# Refining a nanobody against a DUF4143 domain, one step at a time

The target is a bacterial DUF4143 domain-containing protein, and the binder is a nanobody of 121 residues.

Target sequence: MFDLGVINALCRRLEAEPVRGTNLYGRLFERFIILEIYRLNRYSEKDWPMFYWRTSQGAEVDIVLETRREILGVEIKSKGQIRPSDLRGLYSFLGDYKGSRGICITTSDRPYEVNGIECLPWQEFFQKFFP

Starting nanobody: QVQLQESGGGLVQPGGSLRLSCAASGRISSVNIMSWFRQAPGKEREFVAVAMSGLTSTFYADSVQGRFTVSRDDAKNTVYLQMNSLKPEDTAVYYCAIVIFTSSDYELEYWGQGTQVTVSA

Folding the sequences together gives this model.
């Protein structure tokens, strides 16, 4: 569900100016993507187990999907240019789960890689995994 | 660089329906989030509904869940709000907002001028 704090912050903004350096809208984007994955997983009857993954040291991956073929770690970023620092959670996940695959969902126009992590436009992710 | 134009407001009796539209024009990326907010006299602006381009998932404030439906026509960059079973408490100026995600670390937020909805016996 939506973070009430995010919604309240939006309600108090009376400016028509650009918003910079906040994580507010990034969390909103992330929630939309996660819920769409959940909905499509159920609707398509794939029913892949879905998990949020976090270590005691604070490494996180937004979604882990156990597909029939592989364990898929998925990070979601509301930007097109992904830096290695954006992917620390996925690197940690891949280290803990040998043979798993890491994907970063982005707003880029085209797919690319960052240090072995596949960065996919969000539209292509859905087309690929939920055709 | 983005302009929003709300329409469809008006006067309606309790139990009635209205459909609001908000058309976005200008430089709009394919990834964007469009929202409806409202502000009643003497109250703070509150969230109503939100939808993201290219997705079917939608979210609503508890006060309107089940009565209001948000939808989009992405080809026209237009968001709609179907308001059914209207109550006097729904009286407010309804505002459209859009958030655009860029390829950089910046988000851009734009607001419309609002459209008045009045529900009175």

Residues are numbered sequentially along each chain, so nanobody positions do not follow an antibody numbering scheme. Structures and outcomes alike are computed, not measured in an experiment, and whether any of these designs really binds is unknown.

The site on the target is mostly helical and rich in greasy and aromatic side chains: Phe2, Ile7, Leu10, Tyr25, Leu28, Phe29, Phe32 and Trp122. Charged residues, including Arg13, Glu36, Lys79 and Arg83, lie among and around them.

In the starting model, the nanobody's CDR1 and CDR2 cover Phe29, Phe32 and Trp122, while CDR3 reaches Tyr25 and the loop around Ser78 and Lys79. Framework residues Phe37 and Phe47 add contacts with Phe2, Ile7, Leu10 and Cys11. At each step, substitutions are made in the best design so far, the incumbent, and the result is compared with it.

## 1. Valine 50 to tryptophan, methionine 52 to isoleucine

Both substitutions fall in CDR2. Together they are predicted to impair binding severely, and the incumbent stays. Val50 had rested against the target's Phe2 and Phe32, and Met52 against Phe29, Phe32 and Trp122. The variant has no reliably modelled pose, so its new contacts cannot be read; tryptophan may simply be too large for the space valine filled.

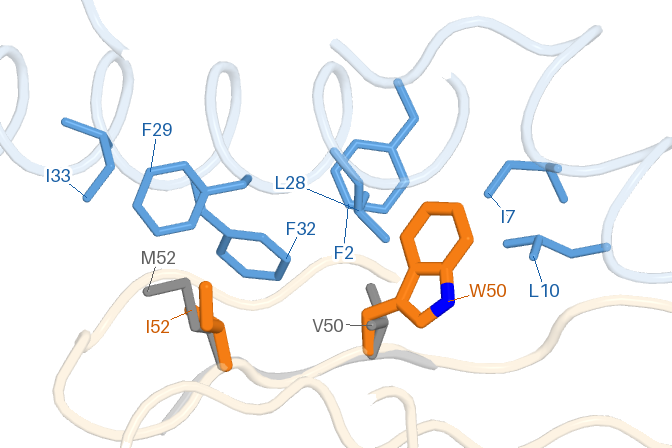
Valine 50 to tryptophan and methionine 52 to isoleucine, old side chains gray and new ones orange, near target residues Phe2, Phe29 and Phe32 in blue. In every panel, a dashed line is a polar contact in that particular model; the discussion ignores those that don't recur across predictions.

## 2. Methionine 52 to valine, tyrosine 110 to leucine

This step pairs a CDR2 substitution with one in CDR3. The variant is far inferior to the incumbent by the score and is dropped. Met52 had spanned the target's Phe29, Phe32 and Trp122, whereas Tyr110 had no steady contact with the target. Valine's shorter side chain plausibly covers less of that aromatic surface, but the model is too uncertain to show it, and the two effects cannot be separated.

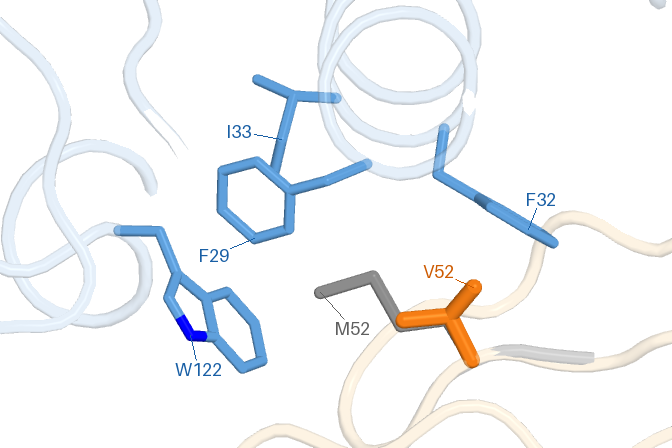
Methionine 52 to valine, with target residues Phe29, Phe32 and Trp122.

## 3. Leucine 55 to valine, phenylalanine 101 to tyrosine

Here CDR2 and CDR3 each change once. The pair is predicted to destabilize the complex, and the incumbent is kept. Leu55 had touched the target's Phe32, Glu36 and Trp122; Phe101 had sat against Tyr25, Phe29 and Ser78. Valine is smaller and tyrosine more polar, so either could weaken greasy packing, though without a dependable pose this remains a guess.

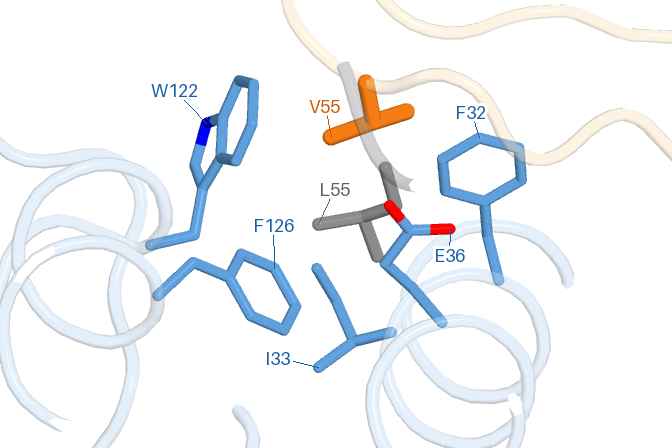
Leucine 55 to valine, with target residues Phe32, Glu36 and Trp122.

## 4. Glycine 54 to phenylalanine, tyrosine 106 to glutamine

One substitution adds bulk in CDR2, and the other removes an aromatic ring from CDR3. Predicted binding falls sharply, so neither is carried forward. Gly54 had only grazed the target's Trp122, while Tyr106 had lain against Arg20. Glutamine gives up the ring that met the arginine, and phenylalanine may crowd a tight spot; the modelled pose is too unsure to settle either point.

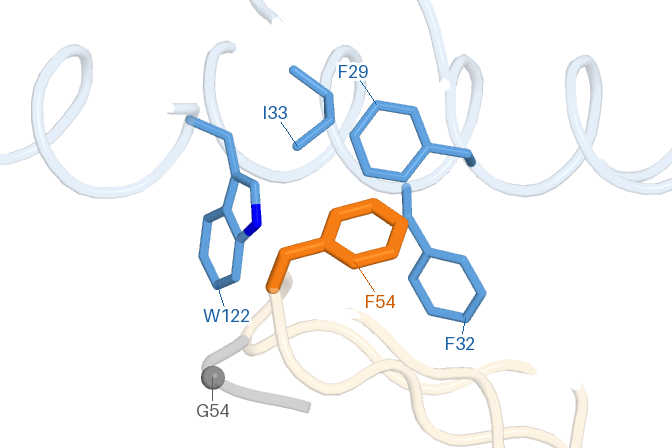
Glycine 54 to phenylalanine, with target residues Phe29, Phe32 and Trp122.

## 5. Leucine 55 to isoleucine

This single CDR2 substitution leaves predicted binding essentially unchanged, and the incumbent stays in place. Isoleucine keeps leucine's contacts with the target's Glu36 and Trp122 but loses the one with Phe32. Nearby, the backbones of Thr56 and Ser57 gain hydrogen bonds to Glu36, and Thr56 meets Arg39. These gains may offset the lost packing, as the two side chains are equally greasy and similar in size.

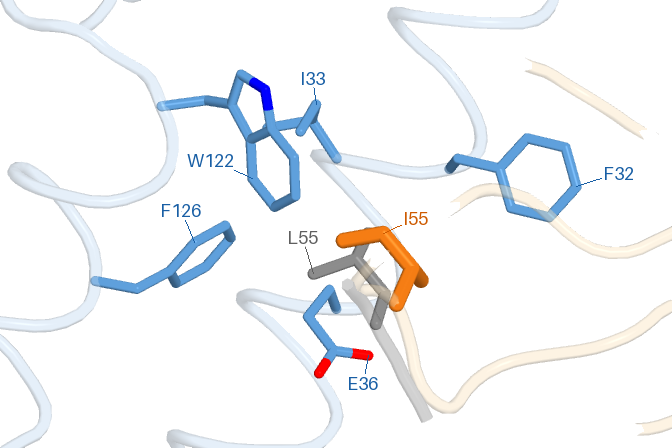
Leucine 55 to isoleucine, with target residues Phe32, Glu36 and Trp122.

## 6. Isoleucine 33 to valine, leucine 108 to serine

CDR1 and CDR3 change together in this step. The variant is predicted to destabilize the complex strongly, and it is set aside. Ile33 had packed on the target's Leu28 and Phe32, but Leu108 had made no steady contact. Trimming isoleucine could thin the packing, and serine could disturb the loop from within; no trustworthy pose is available to tell these apart.

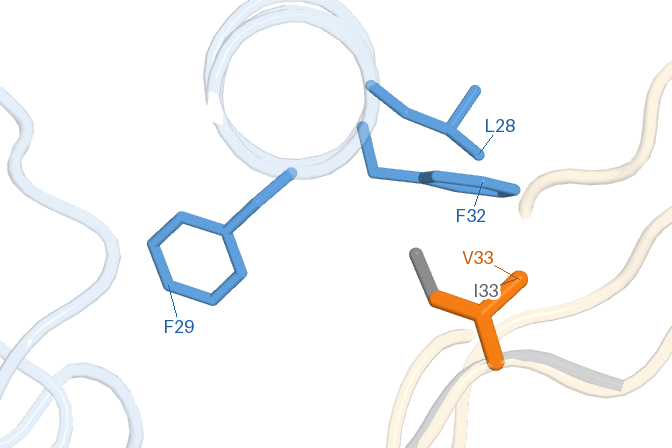
Isoleucine 33 to valine, with target residues Leu28, Phe29 and Phe32.

## 7. Valine 50 to isoleucine, serine 57 to threonine

Both CDR2 substitutions add a single carbon. Together they are predicted to improve binding, and the pair becomes the new incumbent. Ile50 keeps valine's contact with the target's Phe32 but not the one with Phe2. Thr57 still packs on Phe32 and hydrogen-bonds to Glu36, now through its backbone as well. The likely benefit is a little more greasy surface with the polar group retained, though credit cannot be divided between the two.

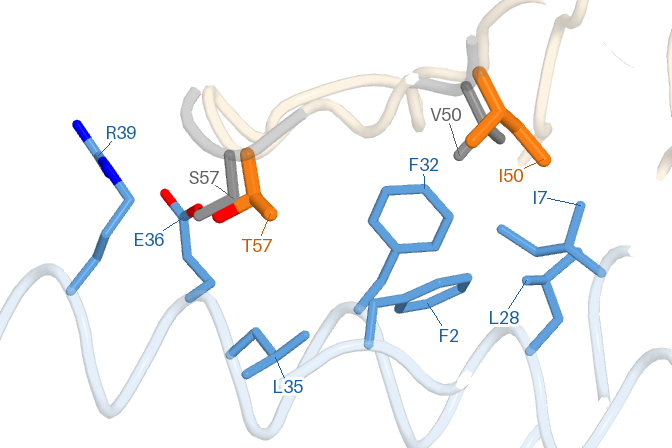
Valine 50 to isoleucine and serine 57 to threonine, with target residues Phe2, Phe32 and Glu36.

## 8. Phenylalanine 101 to tryptophan

The substitution enlarges an aromatic side chain in CDR3. By the score the variant is superior, and it is carried forward as the incumbent. Trp101 keeps phenylalanine's packing against the target's Tyr25, Phe29 and Ser78, and its side chain adds a hydrogen bond to the backbone of Ser78. Tryptophan suits this spot, it seems, because it offers a broad ring and a polar group at once.

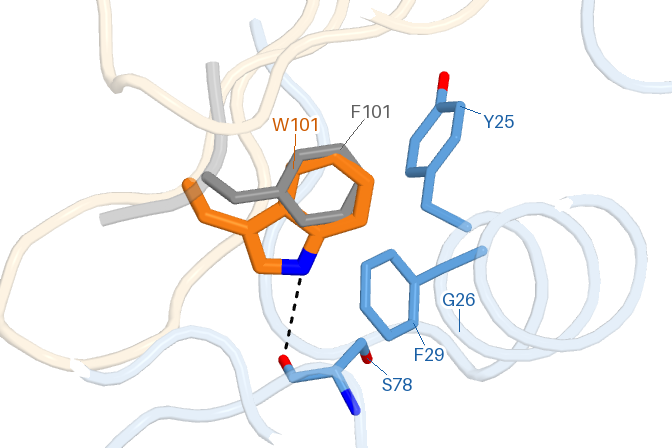
Phenylalanine 101 to tryptophan, with target residues Tyr25, Phe29 and Ser78.

## 9. Isoleucine 50 to valine, threonine 57 to serine

Two CDR2 positions return to their starting residues, now alongside Trp101. The pair is predicted to impair binding, and the incumbent keeps Ile50 and Thr57. Val50 meets the target's Phe2 and Phe32 where isoleucine had met Leu28 and Phe32. Ser57 keeps both hydrogen bonds to Glu36 but trades packing on Phe32 for Leu35. With the polar contacts intact, the smaller greasy surface is the likelier cause.

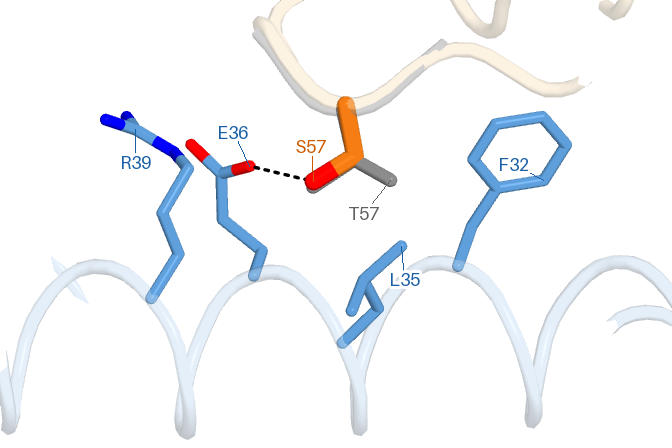
Threonine 57 to serine, with target residues Phe32, Leu35 and Glu36.

## 10. Aspartate 105 to glycine

This lone CDR3 substitution removes a whole charged side chain. Predicted binding drops steeply, and Asp105 stays. The aspartate had packed on the target's Lys79 and hydrogen-bonded through its side chain to the backbone of Gly80; glycine makes no steady contact. Losing a negative charge beside a lysine probably hurts in this setting, and framework packing on Leu10, Cys11 and Ile7 is lost as well.

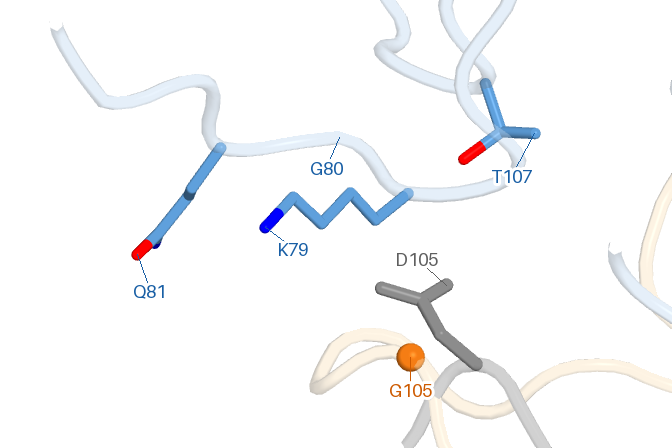
Aspartate 105 to glycine, with target residues Lys79 and Gly80.

## 11. Isoleucine 50 to valine, tyrosine 106 to proline

CDR2 and CDR3 are altered together. The result is far inferior by the score, and the incumbent is unchanged. Val50 still touches the target's Leu28 and Phe32, as isoleucine did. Tyr106 had only brushed Arg20 and Gly21, and Pro106 has no steady contact. Phe37, Phe47 and Leu55 each lose a contact elsewhere, but these modest changes do not fully explain so large a drop.

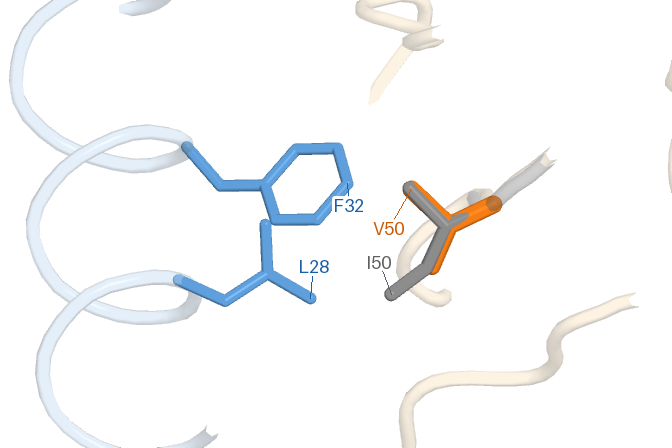
Isoleucine 50 to valine, with target residues Leu28 and Phe32.

## 12. Phenylalanine 59 to tyrosine, glutamate 109 to tyrosine

One tyrosine enters CDR2 and another CDR3. Together they are predicted to destabilize the complex strongly, and both are rejected. Tyr59 holds on to the target's Phe2 but loses Phe32 and Leu35. Tyr109 gives up glutamate's hydrogen bond to Tyr25 and packs instead on Leu10, Arg13, Leu14 and Leu24. The extra packing evidently does not compensate, perhaps because contacts from Val31, Ile50 and Met52 disappear too.

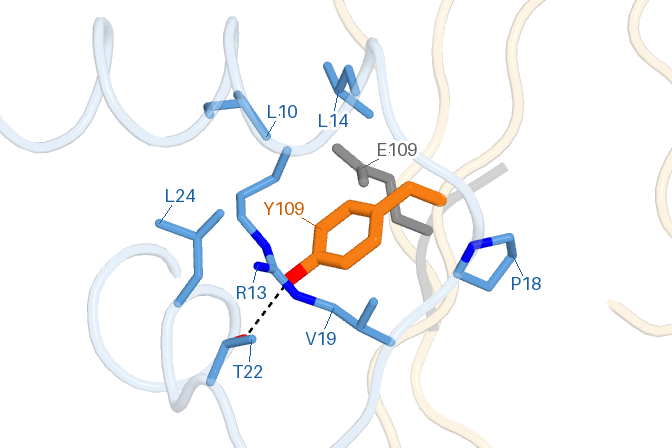
Glutamate 109 to tyrosine, with target residues Leu10, Arg13, Leu14 and Leu24.

## 13. Threonine 57 to serine, aspartate 105 to glycine

CDR2 loses a methyl group, and CDR3 a charged side chain. The pair is predicted to impair binding severely, so the incumbent remains. Ser57 retains one hydrogen bond to the target's Glu36 but neither the backbone bond nor the packing on Phe32. Gly105 only grazes Lys79 and Gly80. The whole pose shifts, and Ile33 loses Leu28 and Phe32; the missing aspartate is a plausible contributor, given the result of step 10.

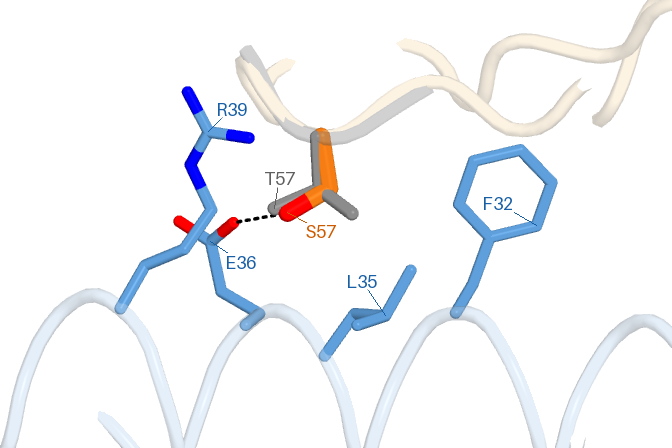
Threonine 57 to serine, with target residues Phe32, Leu35 and Glu36.

## 14. Leucine 55 to methionine, aspartate 105 to glycine

A longer greasy side chain in CDR2 is paired with glycine in CDR3. By the score this variant is much inferior, and it goes no further. Met55 keeps the target's Glu36, Trp122 and Phe126, exchanging Phe32 for Ile33. Gly105 again lacks the aspartate's contacts with Lys79 and Gly80. The pose moves and framework packing shrinks, so the lost charge looks a likelier culprit than methionine, whose own effect is not isolated.

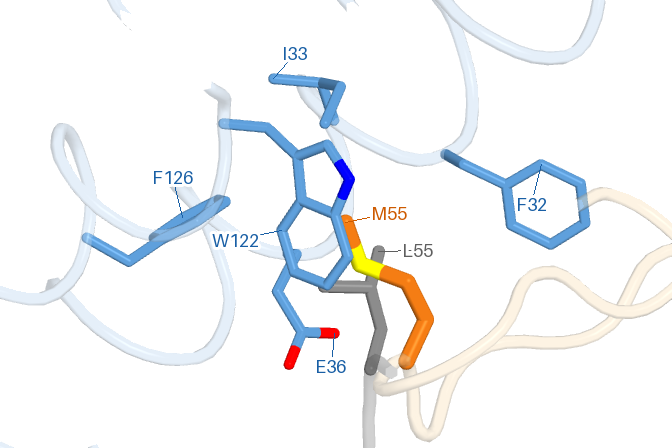
Leucine 55 to methionine, with target residues Ile33, Glu36, Trp122 and Phe126.

## 15. Leucine 55 to methionine, tyrosine 106 to proline

The same CDR2 substitution now accompanies proline in CDR3. The complex is predicted to be heavily destabilized, and the incumbent holds. Met55 keeps all of leucine's target contacts and adds Ile33, while Pro106 touches nothing steadily. Hydrogen bonds from Thr56 to Arg39 and from Asp105 to the backbone of Gly80 vanish. Those polar losses may matter, but the contacts do not show which substitution causes them.

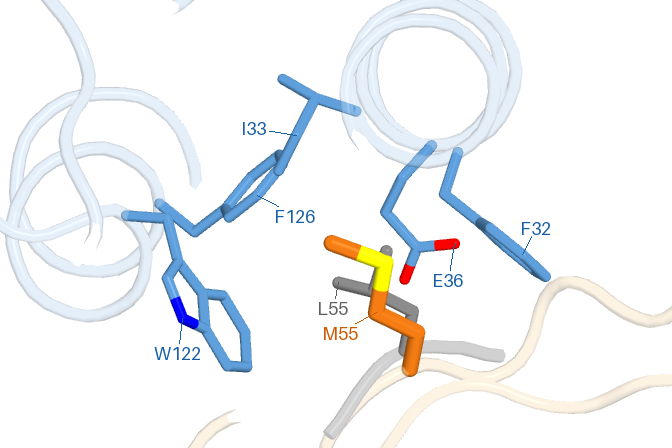
Leucine 55 to methionine, with target residues Phe32, Ile33, Glu36 and Trp122.

## 16. Serine 53 to phenylalanine

This CDR2 substitution replaces a small polar residue with a large aromatic one. It is predicted to impair binding, and Ser53 is retained. Phenylalanine merely grazes the target's Trp122, just as serine did. Meanwhile Phe37 trades Leu10 and Cys11 for Leu14, and Phe47 trades Ile7 for Glu15. The added bulk apparently buys no useful packing of its own.

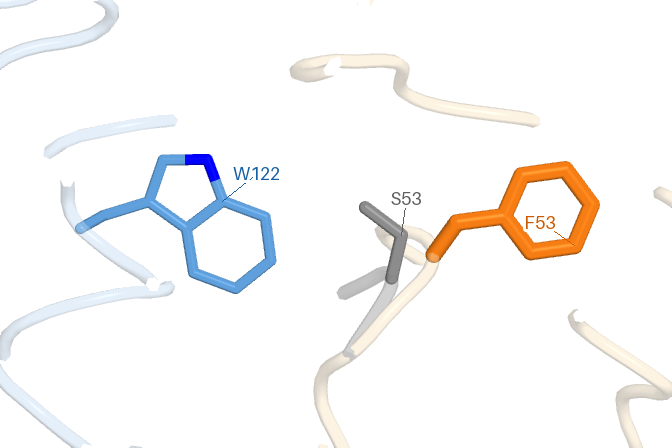
Serine 53 to phenylalanine, with target residue Trp122.

## 17. Aspartate 105 to glycine, tyrosine 106 to proline

Two neighbouring CDR3 residues change at once. The pair is predicted to improve binding, and it is carried forward. Gly105 only skims the target's Ser78 and Lys79, but Pro106 now packs on Tyr25. The pose shifts: Ile33 also reaches Tyr25, Phe37 moves to Leu14, and Arg45 meets Pro18. Flexible glycine beside rigid proline may let the loop settle differently, an inference that the contacts alone cannot confirm.

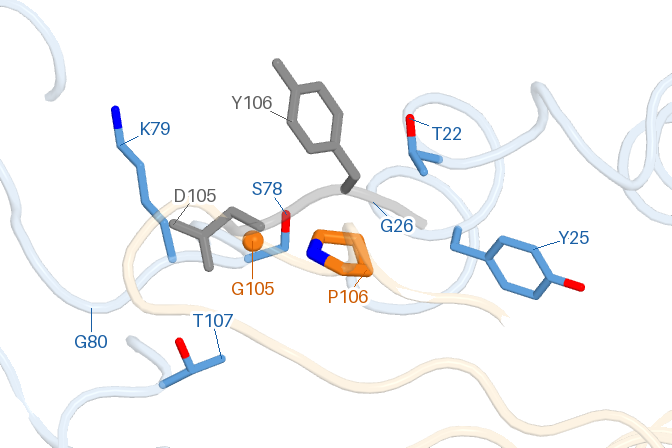
Aspartate 105 to glycine and tyrosine 106 to proline, with target residues Tyr25, Ser78 and Lys79.

## The final design

The last incumbent is the best design overall, and its predicted binding is far better than that of the start. It carries isoleucine 50, threonine 57, tryptophan 101, glycine 105 and proline 106.

Final nanobody: QVQLQESGGGLVQPGGSLRLSCAASGRISSVNIMSWFRQAPGKEREFVAIAMSGLTTTFYADSVQGRFTVSRDDAKNTVYLQMNSLKPEDTAVYYCAIVIWTSSGPELEYWGQGTQVTVSA

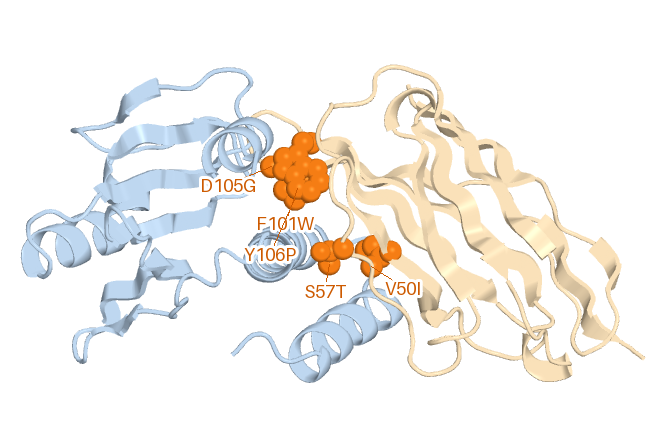
The whole final complex, target pale blue and nanobody pale orange, with the side chains that differ from the start as orange spheres.

## What this target wants from a binder

The predictions favor a greasy, well-fitted CDR1 and CDR2 over the target's Phe29, Phe32 and Trp122. Val31, Ile33, Met52, Leu55 and Phe59 supply most of that surface. Position 55 accepts leucine or isoleucine about equally; methionine there was tried only beside other changes, so its own effect is open. Every replacement at 33, 52 and 59 also came with a partner and scored worse, which makes keeping those residues the cautious choice.

Isoleucine 50 with threonine 57 is favored over valine with serine, in both directions of the exchange. Position 57 does best with a side chain that packs on Phe32 or Leu35 while hydrogen-bonding to Glu36. Position 101 calls for a large aromatic residue that can also form a hydrogen bond, and tryptophan is the clearest single gain.

Positions 105 and 106 need to be considered together. Glycine at 105 is predicted to be harmful beside Tyr106 but helpful beside Pro106, and proline scored poorly in the two pairs that kept Asp105. Glutamate 109, which hydrogen-bonds to Tyr25, is also worth keeping.

What to avoid is bulk without a matching pocket, as with phenylalanine at 53, and loss of Asp105's charge without a compensating change in the loop. One loose end remains: the nanobody's Glu46 sits near the target's Glu15, a like-charged pair that no step tested.